The target is an ester cyclase from Escherichia coli, with the sequence: MKNSNEKLVHDFYQALEGYDFLTLKSLCSSDFVFYSQIDNPIHGVDGFIASETATLDGFRGFSMKPEVLISEADKVVAYVVFEGIHNNEMHGYKPTGKKYVFL

The starting minibinder has the sequence: SKKKRKELLKKVKKQMKKILSYLLKGGKEDPSKLPNLGAVPYAYPEDEDDEDEPDELAKPLLSPGKSPSSIFNSIQVFSFPQ

The predicted pose of the binder on its target:
């Protein structure tokens, strides 16, 4: 990795895959931002966890691997491949037992 | 196929660069000109010999910008201020 923010993104997803929220919080300052859309910043890692784990709970054991990372200053843009089996109820949906791959 | 994957990556990298440039300029450009961060529609369950009707879950997961969680967006965007 050519800079520390790209390494942080790799470490971020590794911690997320393991539901290691203590490590996840330690990687992010109070000024951390996750953009759910380009015009919708979510401030703070606790907000990210609150908004995203309800979905990820349905795919426990999932993989999220950044394949391409670009960064400048404090901004990082990552192309991330998700892979998981829908093995638990999420958002009222019964588990399908199927593997989902988002490219 | 590997060829389709490489072409997808080219398109994705172009969009990633547009997004990064927009963010570095402080978001002064018209955001309607930027792509939605929603899930890429080419990602399907591997069970390709299935019926032509997708599962109920698959519909929300495959809808651009309408997924139950933005974590399924193929392009993820962060700010890590020091």
């Amino acid at each position: 990795m050519k800079n520390s923010n790209e390494k942080l993104v790799h470490d971020f997803y590794q911690a997320l895959e393991g539901y290691d929220f203590l490590t996840l919080k330690s990687l992010c300052s109070s000024d951390f931002v996750f953009y759910s859309q380009i015009d919708n910043p979510i401030h703070g890692v606790d907000g990210f966890i609150a908004s995203e784990t309800a979905t990820l709970d349905g795919f426990r054991g999932f993989s999220m691997k950044p394949e391409v990372l670009i960064s400048e200053a404090d901004k990082v843009v990552a192309y991330v491949v998700f892979e998981g089996i829908h093995n638990n109820e999420m958002h009222g949906y019964k588990p399908t037992g199927k593997k989902y791959v988002f490219l | 196929s590997k060829k389709k994957r490489k072409e997808l990556l080219k398109k994705v990298k172009k969009q990633m660069k547009k997004i990064l440039s927009y963010l570095l300029k402080g978001g002064k450009e018209d955001p309607s000109k930027l792509p939605n961060l929603g899930a890429v529609p080419y990602a399907y369950p591997e069970d390709e010999d299935d019926e032509d009707e997708p599962d109920e879950l698959a519909k929300p997961l495959l809808s651009p910008g309408k997924s139950p969680s933005s974590i399924f967006n193929s392009i993820q965007v962060f700010s890590f201020p020091q």

Every structure and binding outcome described here comes from computation, and none from experiment.

The first design swaps P60→Y in the binder's second helix, and predicted affinity is about the same. Tyrosine rests against target Y93, just as proline does. Binder Y44 gains a backbone hydrogen bond to target V101, but with no net benefit, so the starting sequence remains the baseline.

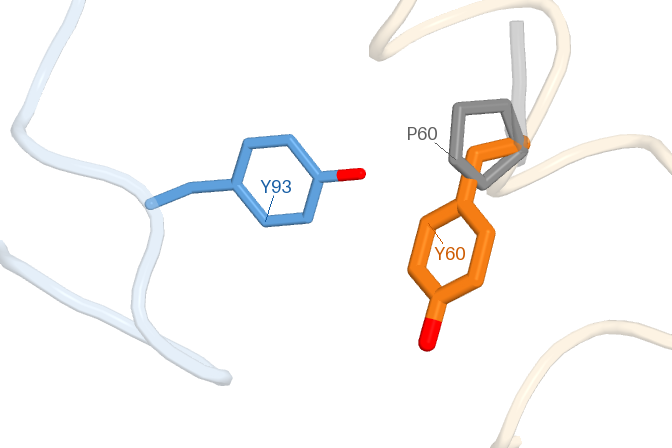
P60→Y beside target Y93, with the old side chain in gray, the new one in orange and target residues in blue. In every panel, a dashed line is a polar contact in that particular model; the text counts only contacts that most of the models share.

L24→Q/E56→D is expected to leave affinity essentially unchanged. In the first helix, glutamine keeps leucine's contact with target E72 and adds a hydrogen bond to its backbone, which suggests this spot accepts polar and nonpolar side chains alike. Neither acid at binder position 56 has a lasting contact with the target.

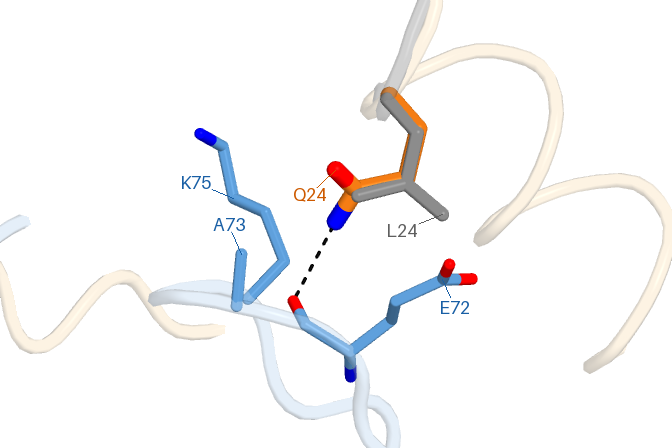
L24→Q with target E72, A73 and K75.

With E46→V, the prediction hardly moves. This position in the binder's first strand makes no sustained contact as either glutamate or valine, so exchanging charge for a nonpolar group has little to act on in this pose.

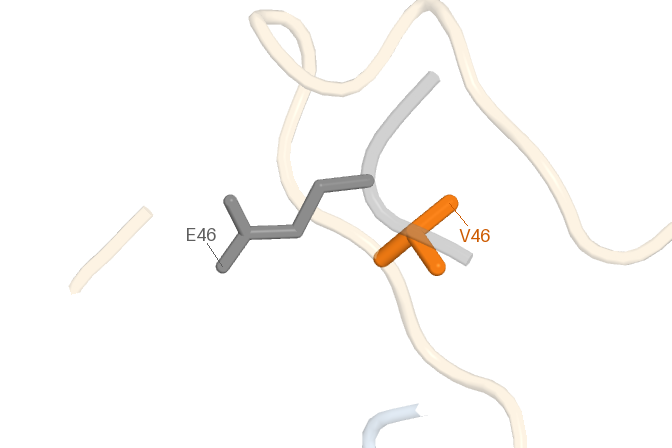
E46→V, with the old binder overlaid on the new pose and no target residue near enough to show.

The loop swaps L34→V/F72→G come out level with the baseline in the prediction. Valine preserves the contact with target I38. Glycine gives up the ring that lies against target T55, F59, F82 and F102, and only grazes the last of these. Neighboring binder I71 moves from target F48 and E52 toward F82 and F102, which may make up for the missing ring.

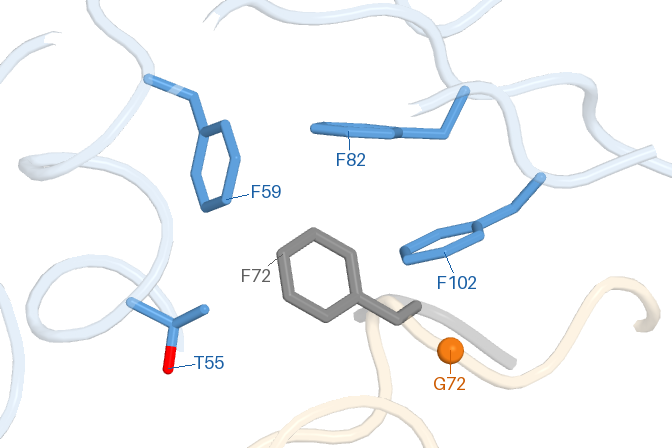
F72→G with target T55, F59, F82 and F102.

G38→S/P41→N/P60→Y/Q76→H is expected to enhance affinity. Serine hydrogen-bonds to target Q37, which glycine only brushes, while asparagine lightly meets target L103 and tyrosine stays against target Y93. In the third strand, histidine keeps glutamine's hydrogen bonds to target Y13 and A78 and extends to F34 and M64, a setting that plausibly suits a flat, polar ring.

Binder Y42 and Y44 also form backbone hydrogen bonds with target L103 and V101, pairing the first strand with the target's last. No single swap can take the credit, and P60→Y is neutral alone. All four are carried into the new baseline.

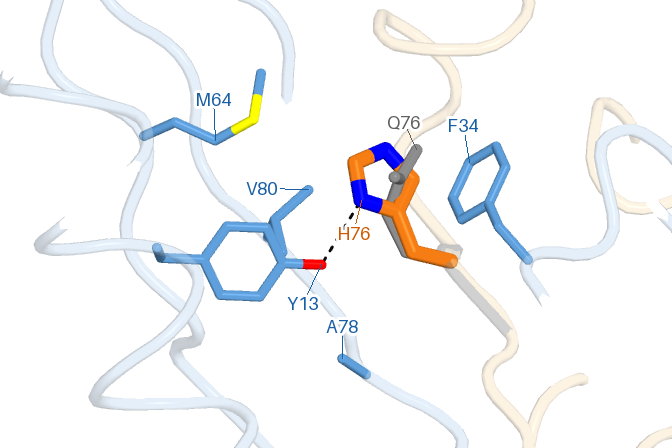
Q76→H with target Y13, F34, M64, A78 and V80.

Predicted affinity is lower for M16→I/L20→I, both in the first helix. Isoleucine 16 retains target V68, I70 and V77 but loses methionine's reach to A78 and Y79. Isoleucine 20 likewise loses target S71 and E72. Isoleucine branches close to the backbone and is less at home in a helix, so reach and helix stability could both suffer. The baseline stands.

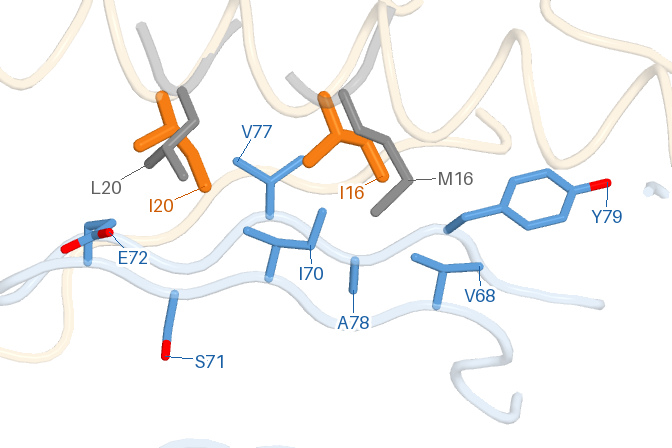
M16→I/L20→I with target V68, I70, S71, E72, V77, A78 and Y79.

N36→L/E46→W makes no appreciable difference to predicted binding. Leucine cannot reproduce asparagine's side-chain hydrogen bonding, and the links from binder positions 36 and 38 to target Q37 both disappear, suggesting that they contribute little. Tryptophan finds no stable partner where glutamate skims target K98 and K99.

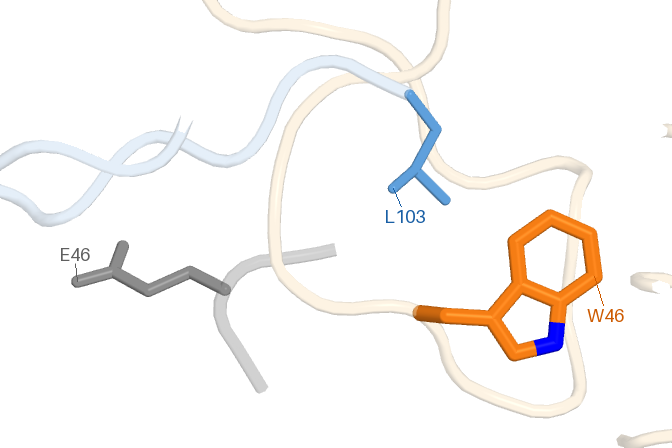
E46→W with target L103, the old binder overlaid on the new pose.

The design carrying L23→I/F80→H comes out behind in the prediction. Isoleucine, in the first helix, keeps target Y35 and K75 but loses I38. Near the binder's C terminus, F80 nestles among target N5, L8, V9, F32 and V76. Histidine keeps the backbone bond to target D74 and hydrogen-bonds to N5, but abandons the nonpolar contacts. A polar ring probably suits this greasy patch poorly, though either swap could contribute.

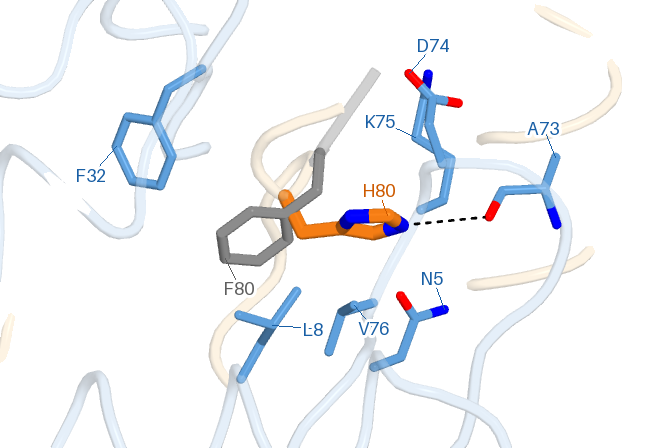
F80→H with target N5, L8, F32, A73, D74, K75 and V76.

Y42→K/P45→I, in the first strand, is predicted to boost binding. Lysine preserves tyrosine's backbone bond and contact with target L103. Isoleucine lies against target K98 and Y100, where proline has no lasting contact, and binder E46 gains a backbone bond to target K99. Proline lacks a backbone NH and disrupts strands, whereas isoleucine favors them, so longer strand pairing is a likely explanation. Both swaps join the baseline.

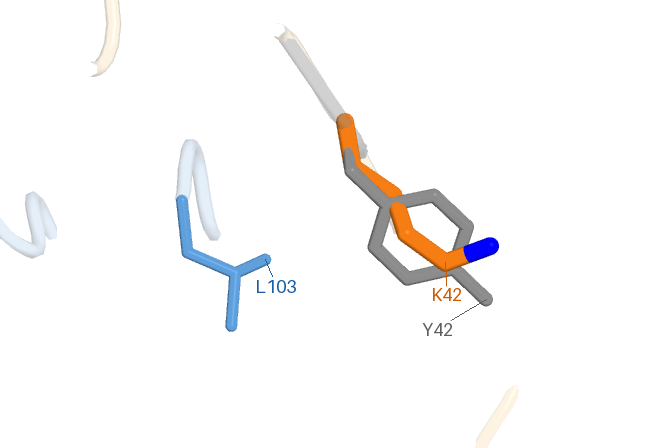
Y42→K beside target L103.

L57→P is expected to give a weaker binder. From the second helix, leucine touches target H86, M90 and Y93. Proline keeps Y93 and picks up T96 but loses the histidine and methionine. Its compact ring probably cannot fill the same space, and it may distort the helix as well.

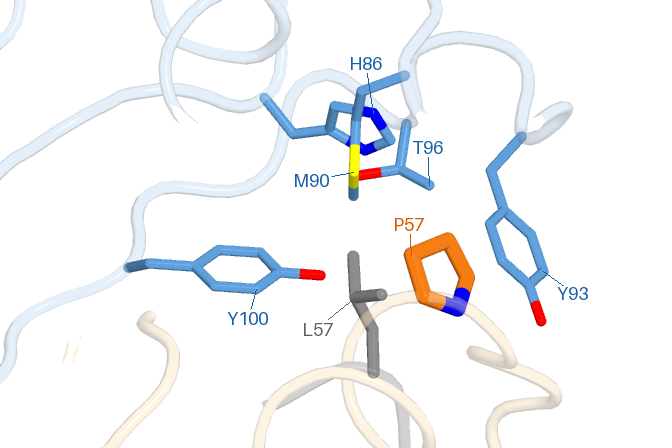
L57→P with target H86, M90, Y93, T96 and Y100.

S74→P is predicted to diminish binding. Both residues, in the loop before the third strand, touch target Y79 and L103 and share a backbone bond with target V80, so the local contacts do not explain the drop. Binder I71 does lose some contact with target E52, hinting that proline's rigidity disturbs the loop.

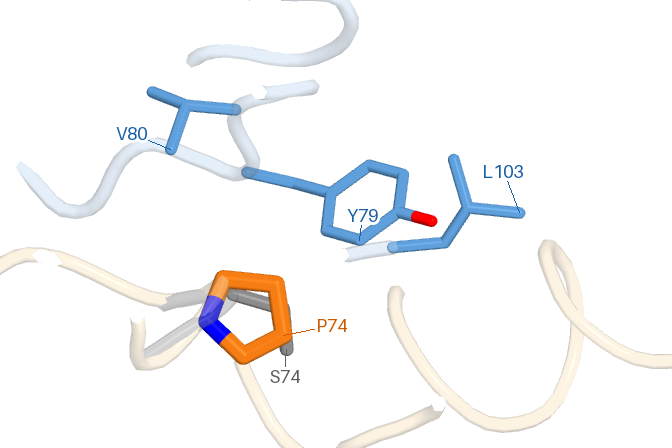
S74→P with target Y79, V80 and L103.

For L37→G, predicted affinity falls below the baseline. This loop leucine covers target Y35, Q37 and I38, and its backbone hydrogen-bonds to Q37. Glycine retains only a glancing contact with I38, and binder L34 also loses target D39. Removing the side chain probably costs both buried surface and an anchor for the loop.

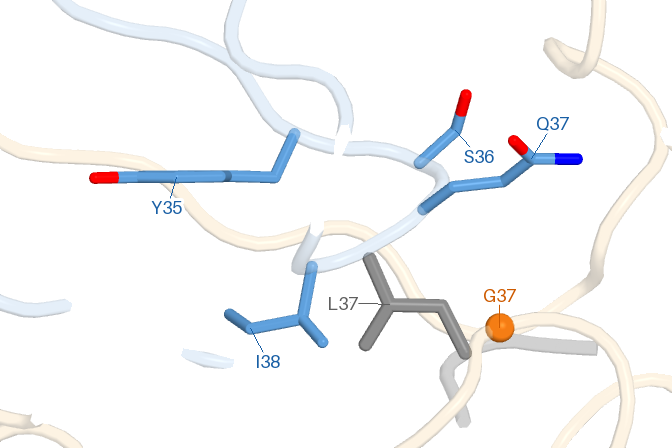
L37→G with target Y35, S36, Q37 and I38.

D55→P is expected to reduce affinity. Aspartate, just before the second helix, forms a salt bridge with target K98 and a hydrogen bond with target Y100. Proline still touches the tyrosine, but its side chain can make neither polar interaction, which is the likeliest source of the loss.

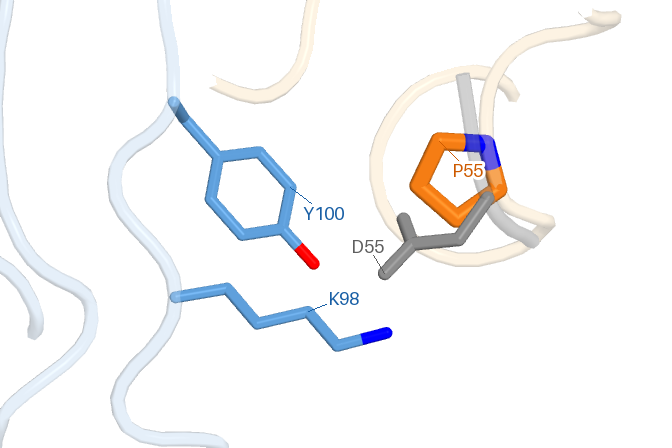
D55→P with target K98 and Y100.

The design with L8→A/P35→L/N36→Q/I75→M trails the baseline in the prediction. Alanine in the first helix no longer reaches target L103. In the loop, leucine 35 makes fuller contact with target Q37, I38 and D39, but glutamine 36 loses the hydrogen bond to Q37. Methionine 75, like isoleucine, only skims the target. Binder L37 also loses target Y35 and its backbone bond to Q37, so the loop may be displaced, although the cause cannot be pinned on one swap.

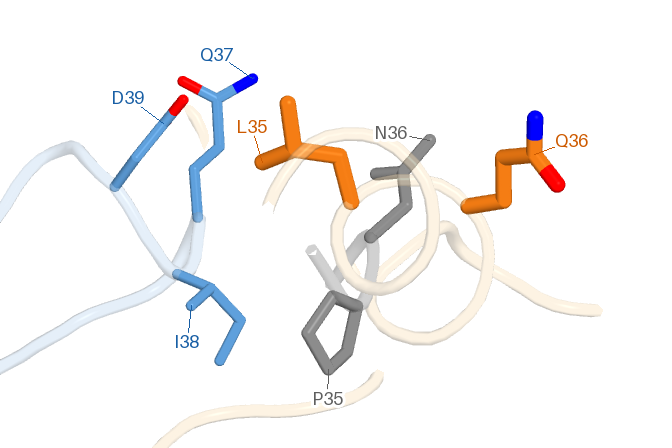
P35→L/N36→Q with target Q37, I38 and D39, the old binder overlaid on the new pose.

S38→G/K42→Y/I45→P/Y60→F lowers predicted affinity. Glycine drops the hydrogen bond to target Q37, while phenylalanine keeps the contact with target Y93. Tyrosine 42 meets target F102 and lacks the backbone bond to L103, and proline 45 gives up target K98 and Y100. These last two swaps reverse the earlier strand changes, so the result supports the value of that pairing without isolating it.

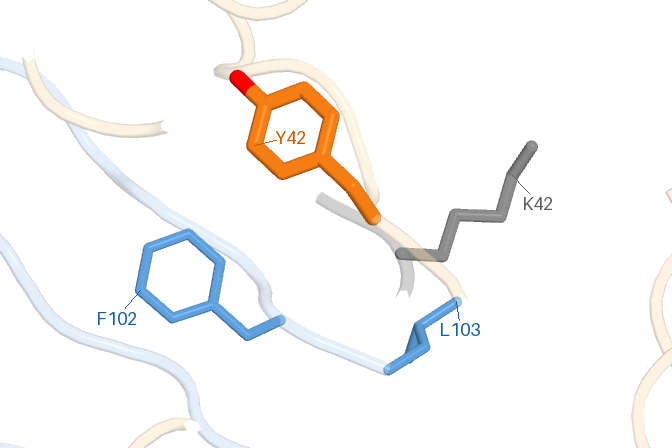
K42→Y with target F102 and L103.

V12→A is predicted to bind about as well as the baseline, and is not adopted. Alanine still reaches target Y79 from the first helix, so a small side chain appears sufficient here.

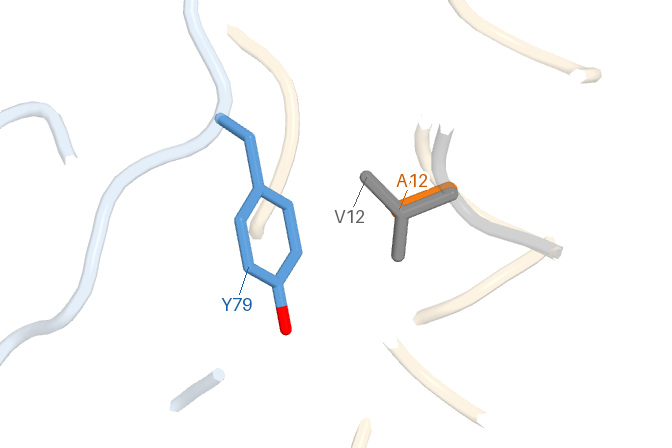
V12→A beside target Y79.

E46→V, now made on the current baseline, is expected to give a stronger binder. Valine keeps the contact and backbone bond with target K99 while giving up glutamate's salt bridge to it. The same swap is neutral in the starting design, where this position is not engaged. Now that it pairs with the target, valine's preference for strands may outweigh an exposed salt bridge. V46 enters the baseline.

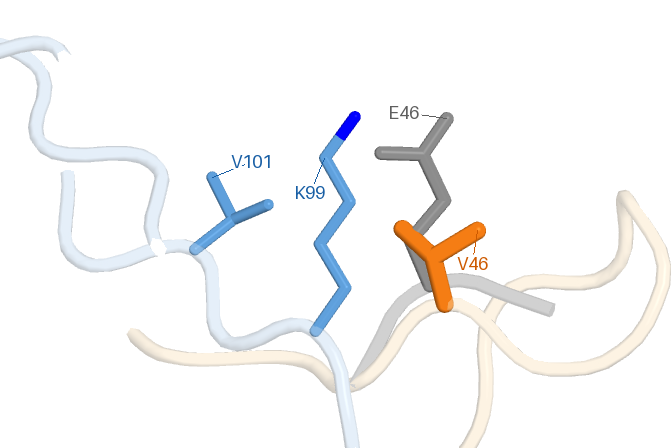
E46→V with target K99 and V101.

On this baseline, S74→P comes out far behind in the prediction. Contacts with target Y79, V80 and L103 again survive, and the losses lie elsewhere: binder K42 and Y44 lose side-chain contact with target L103 and V101, and binder S69 loses its bond to the backbone of target E52. Both results with proline fit the idea that this loop needs a less constrained backbone.

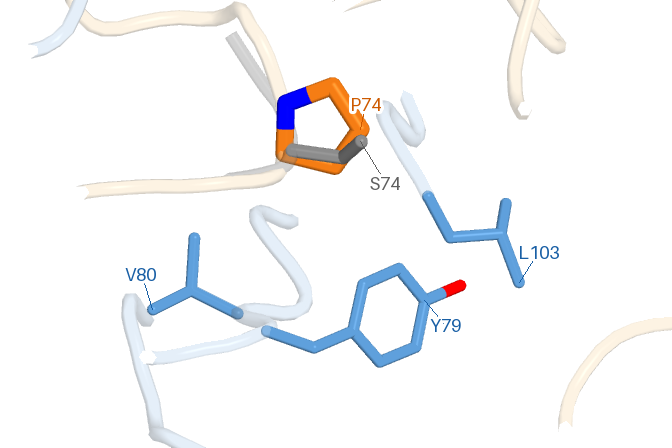
S74→P with target Y79, V80 and L103.

A43→T/F72→S is expected to reduce affinity sharply. Alanine in the first strand sits against target F102, which threonine only brushes, and binder K42 loses its backbone bond to target L103. Serine 72 forfeits all of phenylalanine's contacts with target T55, L56, F59, F82 and F102. Since glycine at 72 is tolerated in an earlier design, losing the ring is not a sufficient explanation. Here binder I71 gains target F82 but not F102, and threonine may also upset the strand pairing.

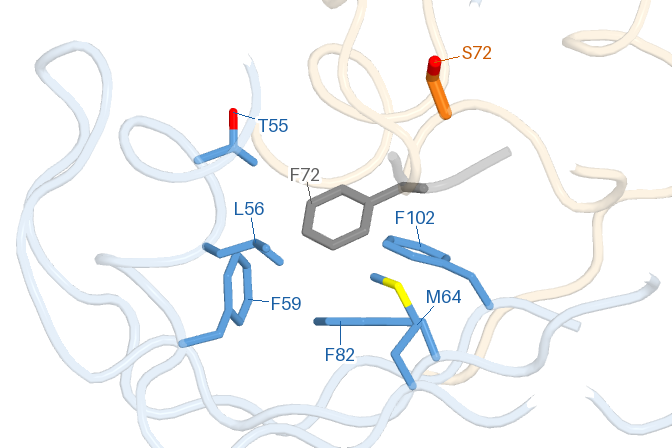
F72→S with target T55, L56, F59, M64, F82 and F102.

The best design overall carries G38→S/P41→N/Y42→K/P45→I/E46→V/P60→Y/Q76→H and is predicted to bind far more strongly than the starting minibinder, with a confidently modelled interface. Its sequence is: SKKKRKELLKKVKKQMKKILSYLLKGGKEDPSKLPNLSAVNKAYIVDEDDEDEPDELAKYLLSPGKSPSSIFNSIHVFSFPQ

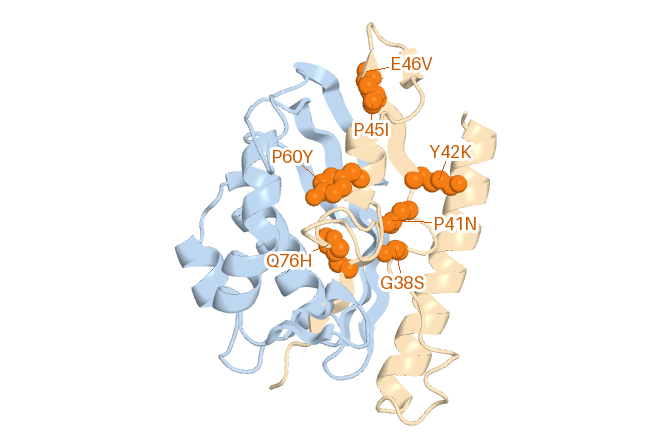
The final complex, with the target in pale blue, the binder in pale orange and side chains that differ from the start as orange spheres.

The predictions favor a binder that pairs with this target's strands. Binder residues 42 to 46 run along target K99 to L103, and do best with the strand-forming isoleucine and valine at 45 and 46, with alanine kept at 43. Binder residues 76 to 80 bond to the backbone on both sides, along target V33 to Y35 and D74 to A78, with H76 hydrogen-bonding to target Y13. These residues also bring the aromatic F78 and F80 against the nonpolar patch around target V9 and F32.

Elsewhere, the models favor nonpolar side chains with enough reach: binder M16 and L20 over target I70 and V77, L37 at target Y35 and I38, and L57 at target H86 and M90. Binder I71 and F72 together cover the region around target L56, F59 and F82, and an acidic D55 suits target K98 and Y100. Binder positions 12, 24 and 60 appear more forgiving. The clearest things to avoid are proline at 55, 57 or 74 and glycine at 37. Proline at 45, isoleucine at 16, 20 or 23, histidine at 80, and threonine at 43 with serine at 72 also look unfavorable, though that evidence comes only from combined swaps.